# Side-chain changes in a nanobody designed against SecB

The target is the preprotein translocase subunit SecB from Sphaerisporangium, possibly a single domain of it. The site consists mainly of an alanine-rich strand and a neighbouring strand carrying charged residues, bordered by a helix.

Target sequence: MTTGKEPPGAVDALVERISDRVELQDITPVAFSAERLKPGDGVELKMALASAAATADGSLSYKFDLTGRVLDGDDESIVTFSVSMVVTYVPRDPDHEALTEDTSALKVFGEQVAWVEVYPYLREAVQAVLGRLRIHAFQLPMLRPASGLEADVTG

Starting nanobody: QVQLVESGGGLVQAGGSLRLSCAVSGRTFSDYNYGWFRQAPGKEREFVAGIGSSGGSTYVADSAKGRFTISRDNAKNSVYLQMDSLKPEDTALYYCAASKWRPLSGKFREGFIDYWGQGTQVTVSS

Predicted structure:
């Protein structure tokens, strides 16, 4: 029996509280795009992730926008692409408390739970959009924690 | 369904101040996060400042940090950008933007924006 004196670390407790109140409803593709700028298969892939959360009526959603560029040997873009997906969680209990968690709790849940759930879908989508342009050499890397992933792709 | 109308732009000398307003009409003002973007001639539109729907948390881009303050008045369905210590580099068309999405890093990306205003011109002279 836990004493309740010291909860797990503040971050872990916030994630557990949200996880106990919601369940995954859907992972929804929103938009895919890719454009070939010039011929070639590319030698390097650079990507950036932007993410955001929304709450409504107890539901919690996360939007993940992954943008990228395939570069040639002269460090010039030959393809640009983007993939956008939404992960939606709904209340486990229809008599739910409002999910009005502060920004830090929503950020951590997004990084530790929603990101893990969306990642295989993003990997497949990147492969699919690049494959439409006959680029097959790249895969998303091994799953890594989402912390620090918000970096702009300078366009 | 949501309309944003900016006002308060104009010509101001370097070092001066302006306050931009964004009047929001349509459905529920309090459900949205708001931000200001700007676009100088020949440049891409860039994020300036954002404010959340709850708690009033704010984020200001590095180029404007310490000089610009974003706020909202839920009673007047309005969003404001107070711009102090203006520089010629601040010359741009300023847009109000609305999103149901709260960026996890605090910086709004254009891909998160649901509604845009038409913009108000700010010109800062030397």
């Amino acid at each position: 029996m836990t004493t309740g004196k010291e909860p797990p670390g503040a971050v872990d407790a916030l994630v557990e509280r949200i996880s106990d109140r919601v369940e995954l409803q859907d992972i929804t593709p929103v938009a895919f795009s890719a454009e070939r700028l010039k011929p070639g298969d590319g030698v390097e892939l650079k990507m950036a992730l932007a993410s955001a959360a929304a709450t409504a009526d107890g539901s919690l959603s996360y939007k993940f926008d992954l943008t990228g560029r395939v570069l040639d040997g002269d460090d010039e873009s030959i393809v640009t692409f983007s993939v956008s997906m939404v992960v939606t969680y709904v209340p486990r209990d229809p008599d739910h408390e409002a999910l009005t968690e502060d920004t830090s709790a929503l950020k951590v849940f997004g990084e530790q739970v929603a990101w893990v759930e969306v990642y295989p879908y993003l990997r497949e989508a990147v492969q699919a959009v690049l494959g439409r342009l006959r680029i097959h050499a790249f895969q998303l890397p091994m799953l890594r924690p989402a912390s620090g992933l918000e970096a702009d792709v300078t366009g | 369904q949501v309309q944003l109308v900016e006002s308060g732009g104009g010509l101001v000398q370097a070092g001066g101040s302006l306050r931009l307003s964004c009047a929001v009409s349509g459905r529920t003002f309090s459900d949205y996060n708001y931000g200001w973007f700007r676009q100088a001639p020949g440049k891409e539109r860039e994020f300036v400042a954002g404010i959340g729907s709850s708690g009033g948390s704010t984020y200001v881009a590095d180029s404007a940090k310490g000089r610009f303050t974003i706020s909202r008045d839920n009673a007047k369905n309005s969003v404001y950008l107070q711009m102090d210590s203006l520089k010629p580099e601040d010359t741009a068309l300023y847009y109000c933007a609305a999103s149901k999405w709260r960026p996890l890093s605090g910086k709004f990306r254009e891909g998160f924006i649901d509604y845009w205003g038409q913009g108000t011109q700010v010109t800062v002279s030397s």

All structures and binding effects described here are computed, and none has been measured. Numbering runs sequentially along each chain rather than following an antibody scheme. Each step modifies the parent, the best design so far, and changes lie in CDR3 unless noted.

1. The starting design receives W101F, L104V, R109K and F112Y. Its W101 rests against target A52, A53, A54, S61, Y62, K63 and V86, while the other three line the alanine-rich strand. The modelled interaction gets much weaker. No reliable pose emerges, so the cause cannot be traced to contacts.

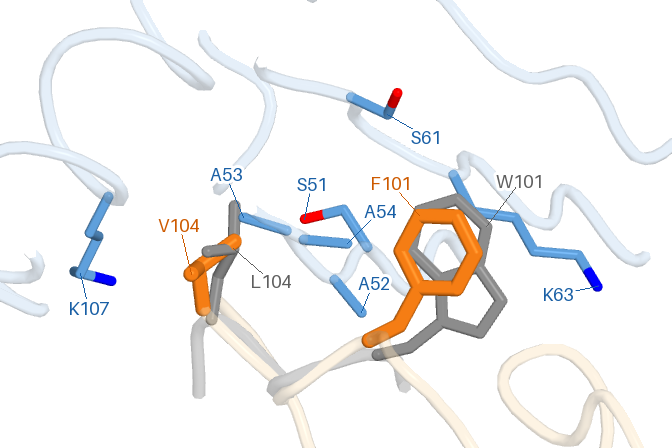
W101F and L104V (old side chains gray, new orange) near target S51–A54, S61, K63 and K107 (blue). These views use one predicted model apiece and draw its polar contacts as dashes; the text counts only contacts that most of the models share.

2. R102Y, L104Y, R109K and F112Y come next. Binder R102 and L104 form main-chain hydrogen bonds with target A53 and S51, respectively. The predicted effect is negative. Both bonds survive and Y112 adds hydrogen bonds, but positions 109 and 112 lose packing against target A50, which may outweigh that gain.

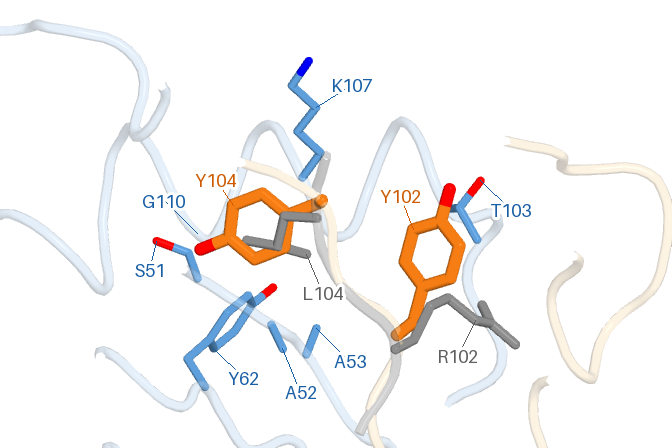
L104Y and R102Y with target S51–A53, Y62, T103 and K107.

3. This step combines W101F, L104A, S105G and F112D. The parent's F112 covers target A50–A52, K63 and D65. The set is expected to reduce affinity sharply. The binder cannot be placed with confidence; plausibly, too much nonpolar surface is removed and D112 repels target D65.

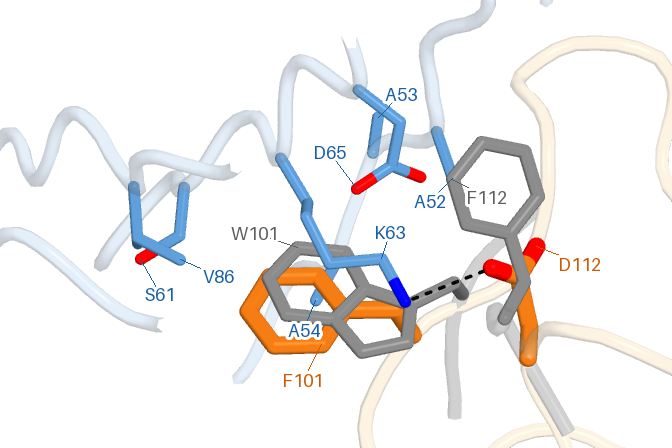
W101F and F112D with target A52–A54, K63, D65 and V86.

4. P103G, L104Q, S105D and G111L are introduced. Binder L104 lies against target S51–A53, Y62 and K107, and the G111 backbone hydrogen-bonds to target K63. Binding is predicted to be greatly impaired. L111 touches target D65 but lacks the K63 bond, and Q104 leaves target A53. Losing proline may also loosen the loop.

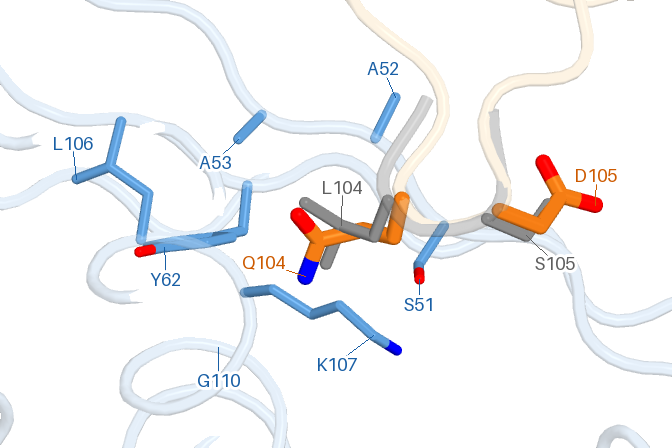
L104Q and S105D with target S51–A53, Y62 and K107.

5. W101F, R102F, L104G and S105G alter the segment that runs along target S51–A54. The predicted effect is strongly negative. No dependable complex forms in the model, perhaps because two glycines add flexibility while the leucine's packing is removed.

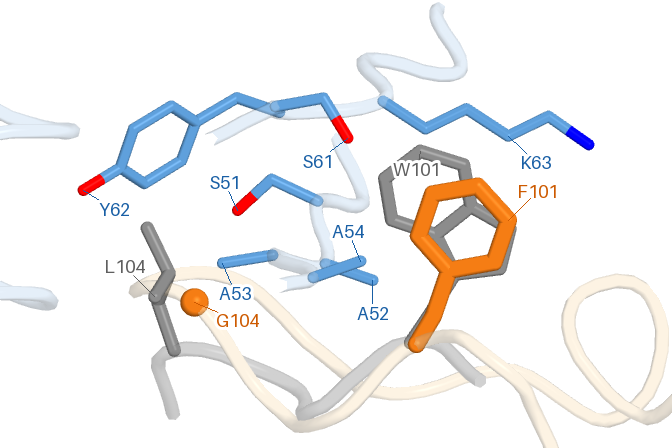
W101F and L104G with target S51–A54 and S61–K63.

6. The changes are W101F, R102W, L104I and R109L. In the parent, W101 reaches target V86 and L104 reaches target A53. The modelled interaction gets weaker. Both contacts disappear, and new ones, including W102 with target T103 and I104 with target L149, apparently do not compensate.

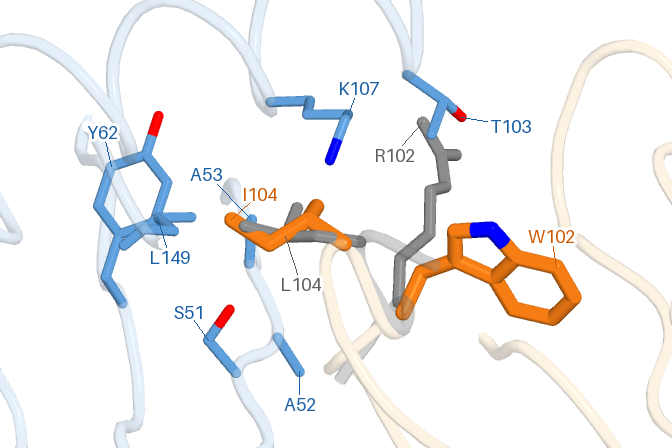
L104I and R102W with target S51–A53, T103, K107 and L149.

7. W101Q, P103H, R109N and F112Y are made together. Binder W101 and F112 each span both strands, R109 meets target A50, and P103 only grazes the surface. A large drop in affinity is expected. The pose is uncertain, but polar glutamine probably substitutes poorly for the broad tryptophan ring.

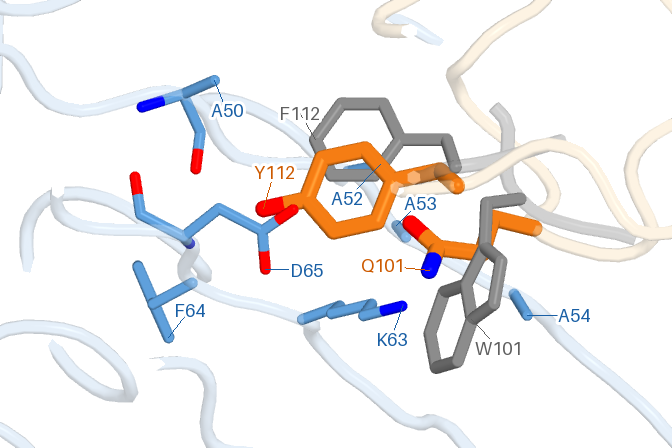
W101Q and F112Y, overlaid on the parent's pose, with target A50, A52–A54 and K63–D65.

8. G52E in CDR2 accompanies L104T, G111S and I113V. Binder L104 sits between strand and helix and G111 bonds to target K63, whereas G52 and I113 make no lasting contact. The combination is predicted to improve binding and becomes the parent. T104 keeps the main-chain pairing and adds hydrogen bonds to target S51 and A52, binder S105 now bonds to target S51, and S111 bonds to target D65. Small hydroxyl side chains seem to suit these polar groups, although no change is tested alone.

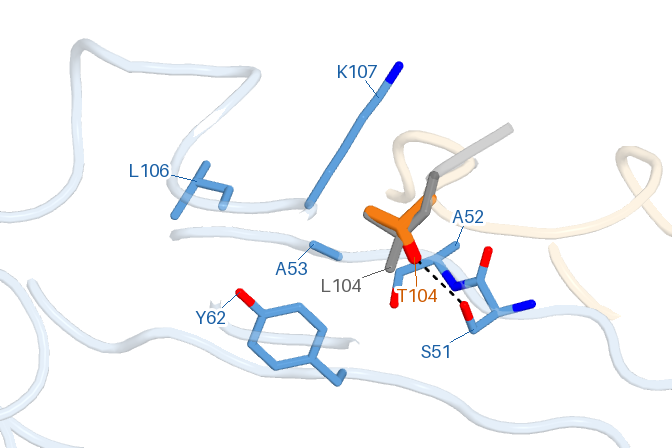
L104T with target S51–A53, Y62, L106 and K107.

9. The new parent receives W101Y, P103L, S105N and G106A. Its W101 bridges the strands and S105 pairs with the backbone of target S51. The modelled interaction becomes far weaker. Y101 misses target S61, Y62 and V86, and N105 loses the S51 bonds, suggesting that both packing and strand pairing suffer.

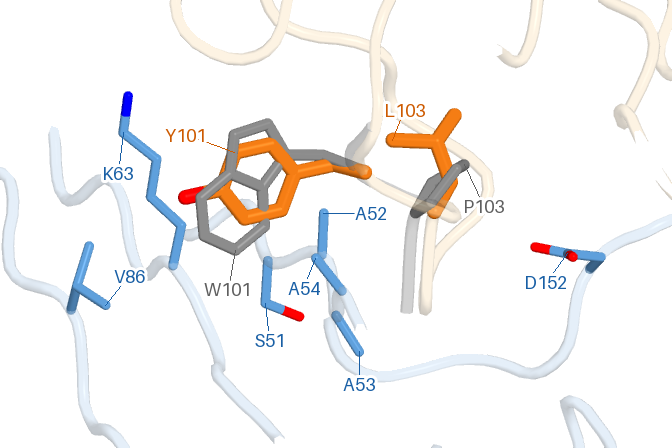
W101Y and P103L with target S51–A54, K63 and V86.

10. R102W, T104A, S105Q and R109M follow. Binder T104 and S105 hydrogen-bond to target S51, and R109 to the backbone of target A48. These changes are predicted to impair binding severely. A104 retains only its main-chain bond and M109 only its packing, so the missing polar groups are a likely cause.

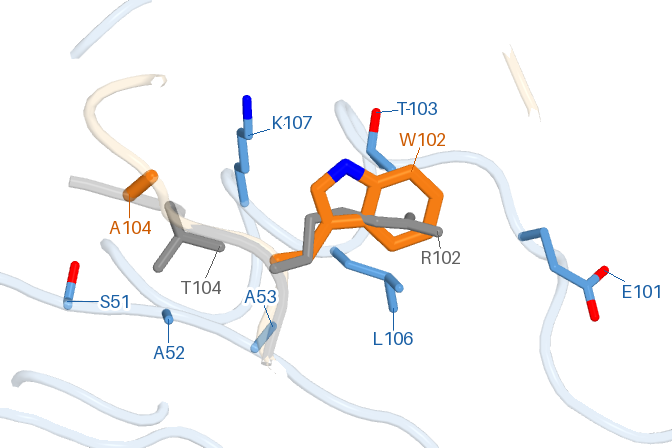
T104A and R102W with target S51–A53, T103, L106 and K107.

11. This step applies R102W, T104G, K107F and S111G. Binder T104 bonds to target S51 and A52, and S111 to target D65; binder K107 merely brushes target A50. Affinity is expected to fall steeply. Positions 104 and 105 stop bonding to the strand and G111 loses the D65 bond, losses that probably outweigh a new bond from binder E52 to target T103.

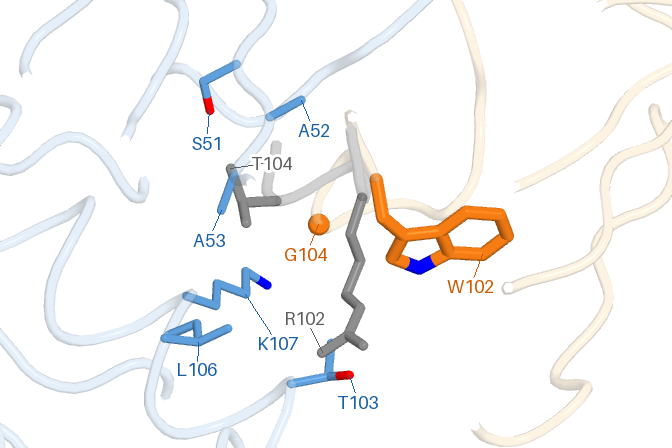
T104G and R102W with target S51–A53, T103, L106 and K107.

12. P103D, S105G, K107L and F112L are combined. Of the old residues, S105 pairs with target S51 and F112 lies across both strands. Here the predicted effect is negative. The pose shifts, L112 keeps only target A52, and binder G105 and S111 lack the parent's hydrogen bonds. The phenyl ring may help hold this part of the loop in place.

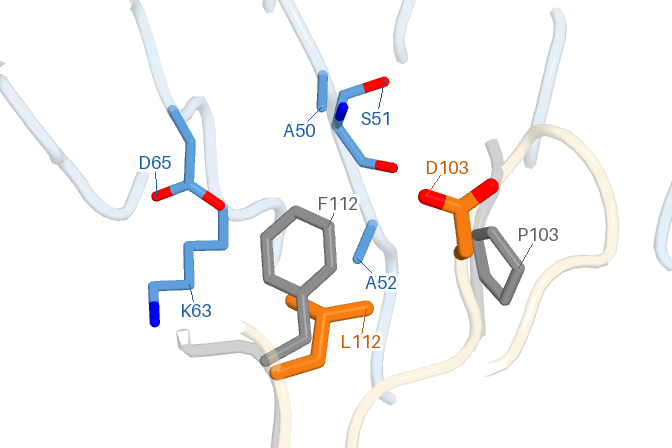
F112L and P103D with target A50–A52, K63 and D65.

13. T28N and N33Y in CDR1 join R102S and E110G. Among these positions only R102 steadily contacts the target, through a main-chain bond to A53. The set is expected to enhance affinity and is carried forward. S102 preserves that bond, and binder R109 now also leans on target D65. Removing E110 might ease repulsion near that aspartate, but the contacts do not clearly explain the gain.

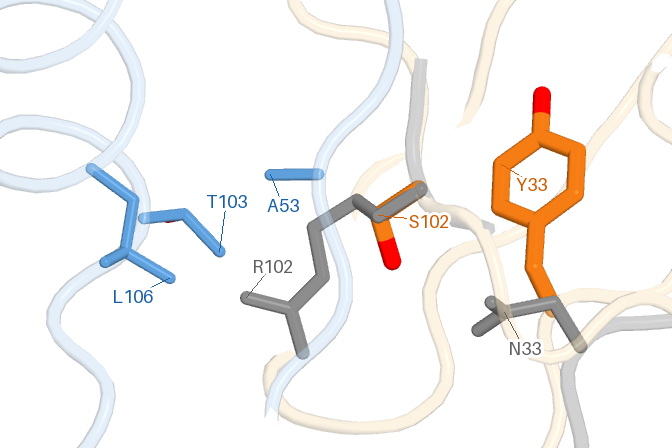
R102S and N33Y with target A53, T103 and L106.

14. W101F, T104G, S105G and R109G are applied to this parent, whose R109 hydrogen-bonds to target T67 and the backbones of target A48 and D65. The modelled interaction weakens greatly. No pose is trustworthy; three glycines would remove bonding groups and probably make the loop costlier to order.

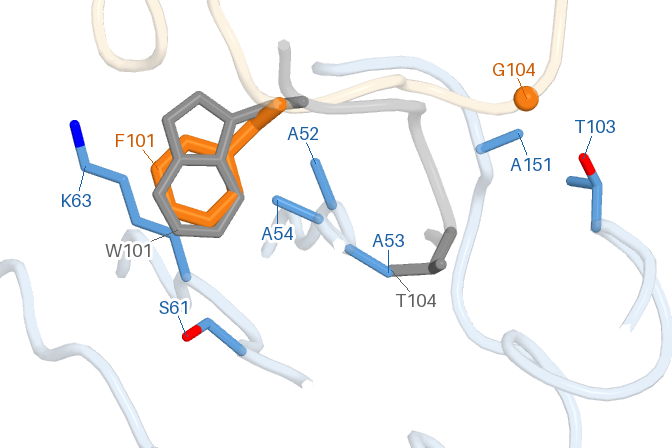
W101F and T104G with target A52–A54, S61, K63 and T103.

15. Next are T104S, S105Q, R109K and F112I, at positions that together contact target A48, A50–A52, K63, D65, T67 and K107. The predicted effect is large and negative. With no reliable pose the reason stays open, though similar chemistry may not be enough when side-chain shape differs.

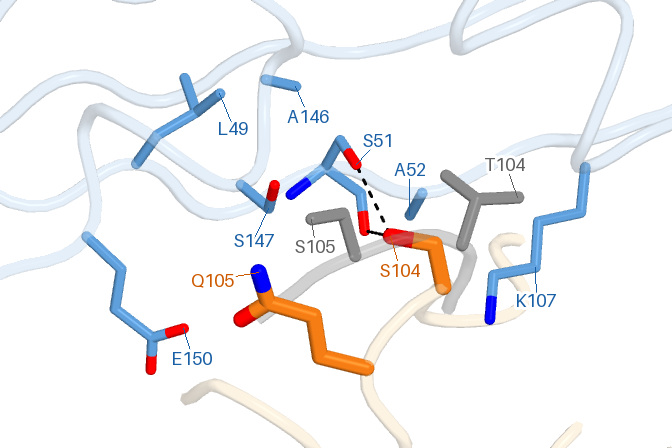
T104S and S105Q with target L49, S51, A52, K107 and S147.

16. W101L, P103S, R109Q and S111Y are introduced. Binder W101 and S111 both meet target K63, while R109 and S111 share target D65. The variant is expected to have much lower affinity. Its placement is unresolved, but leucine offers less surface than tryptophan, and tyrosine may crowd position 111.

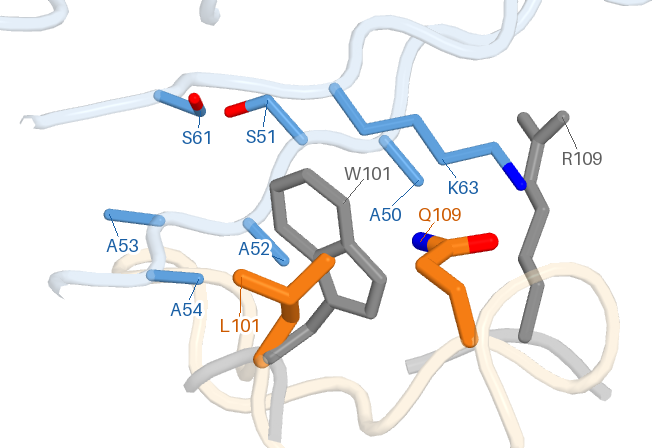
W101L and R109Q, overlaid on the parent's pose, with target A50–A54, S61 and K63.

17. W101R, S105H, R109M and S111H replace residues that engage target S51, K63 and D65, among others. They are predicted to impair binding heavily. The model settles on no clear arrangement; one possible factor is a positive arginine beside target K63 on an otherwise largely nonpolar patch.

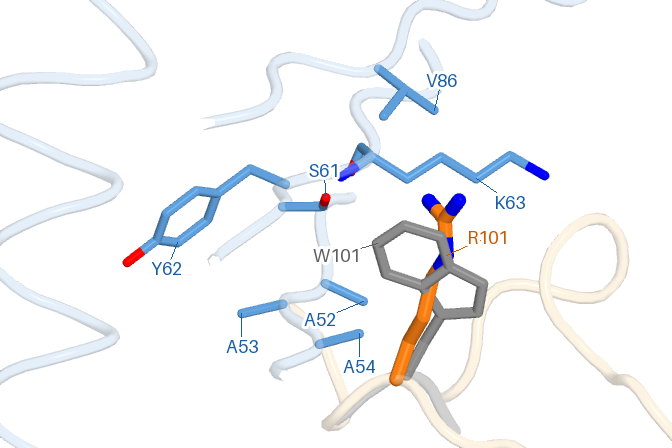
W101R, overlaid on the parent's pose, with target A52–A54, S61–K63 and V86.

18. The changes are S102W, T104L, K107P and R109N. Binder T104 bonds to target S51 and A52, and R109 to target A48, D65 and T67. The modelled interaction gets much weaker. L104 regains packing on target A53 and Y62 but has no hydroxyl, and N109 loses steady contact. Added nonpolar contact apparently cannot replace these hydrogen bonds.

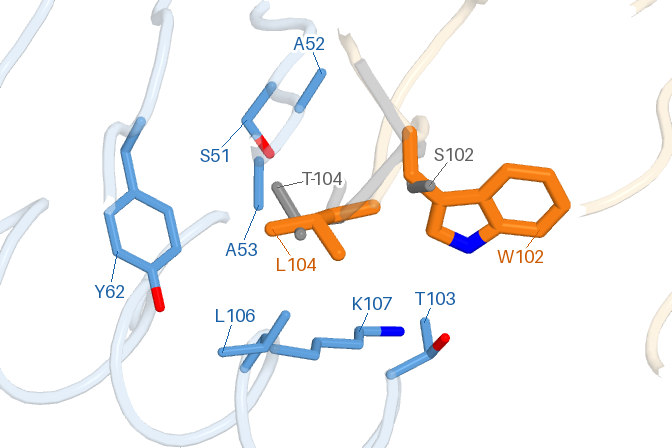
T104L and S102W with target S51–A53, Y62, T103 and K107.

The best design is that of step 13, which has a confidently modelled interface and is predicted to bind better than the start. It carries T28N, N33Y, G52E, R102S, L104T, E110G, G111S and I113V.

Final nanobody: QVQLVESGGGLVQAGGSLRLSCAVSGRNFSDYYYGWFRQAPGKEREFVAGIESSGGSTYVADSAKGRFTISRDNAKNSVYLQMDSLKPEDTALYYCAASKWSPTSGKFRGSFVDYWGQGTQVTVSS

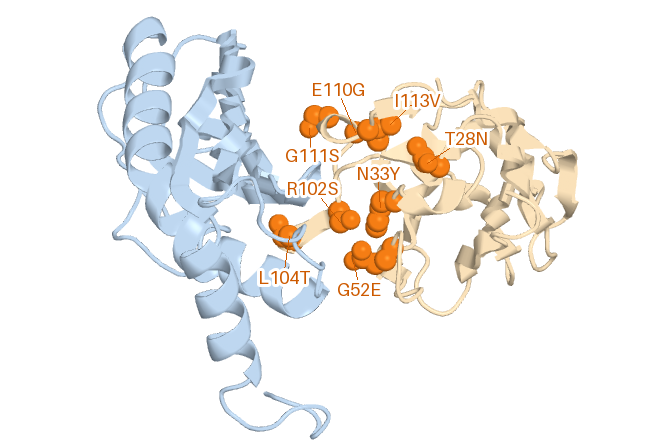
The final complex, with the target pale blue, the binder pale orange and side chains that differ from the start as orange spheres.

The predictions favor a CDR3 that pairs with the target's alanine-rich strand and lays aromatic rings across to the neighbouring one. Binder W101 and F112 supply the rings, while positions 102, 104 and 105 supply main-chain bonds to target A53 and S51. Serine suffices at 102. Small hydroxyl residues are favored at 104 (threonine), 105 and 111 (serine), as is arginine at 109, which reaches target A48, D65 and T67.

The predictions disfavor sets that replace either ring or R109, put glycine at 103–105, or add bulk at 111. Aromatic residues at 102 can reach target T103, but appear in no improved design. Because the changes always come in groups, each positional preference remains an inference.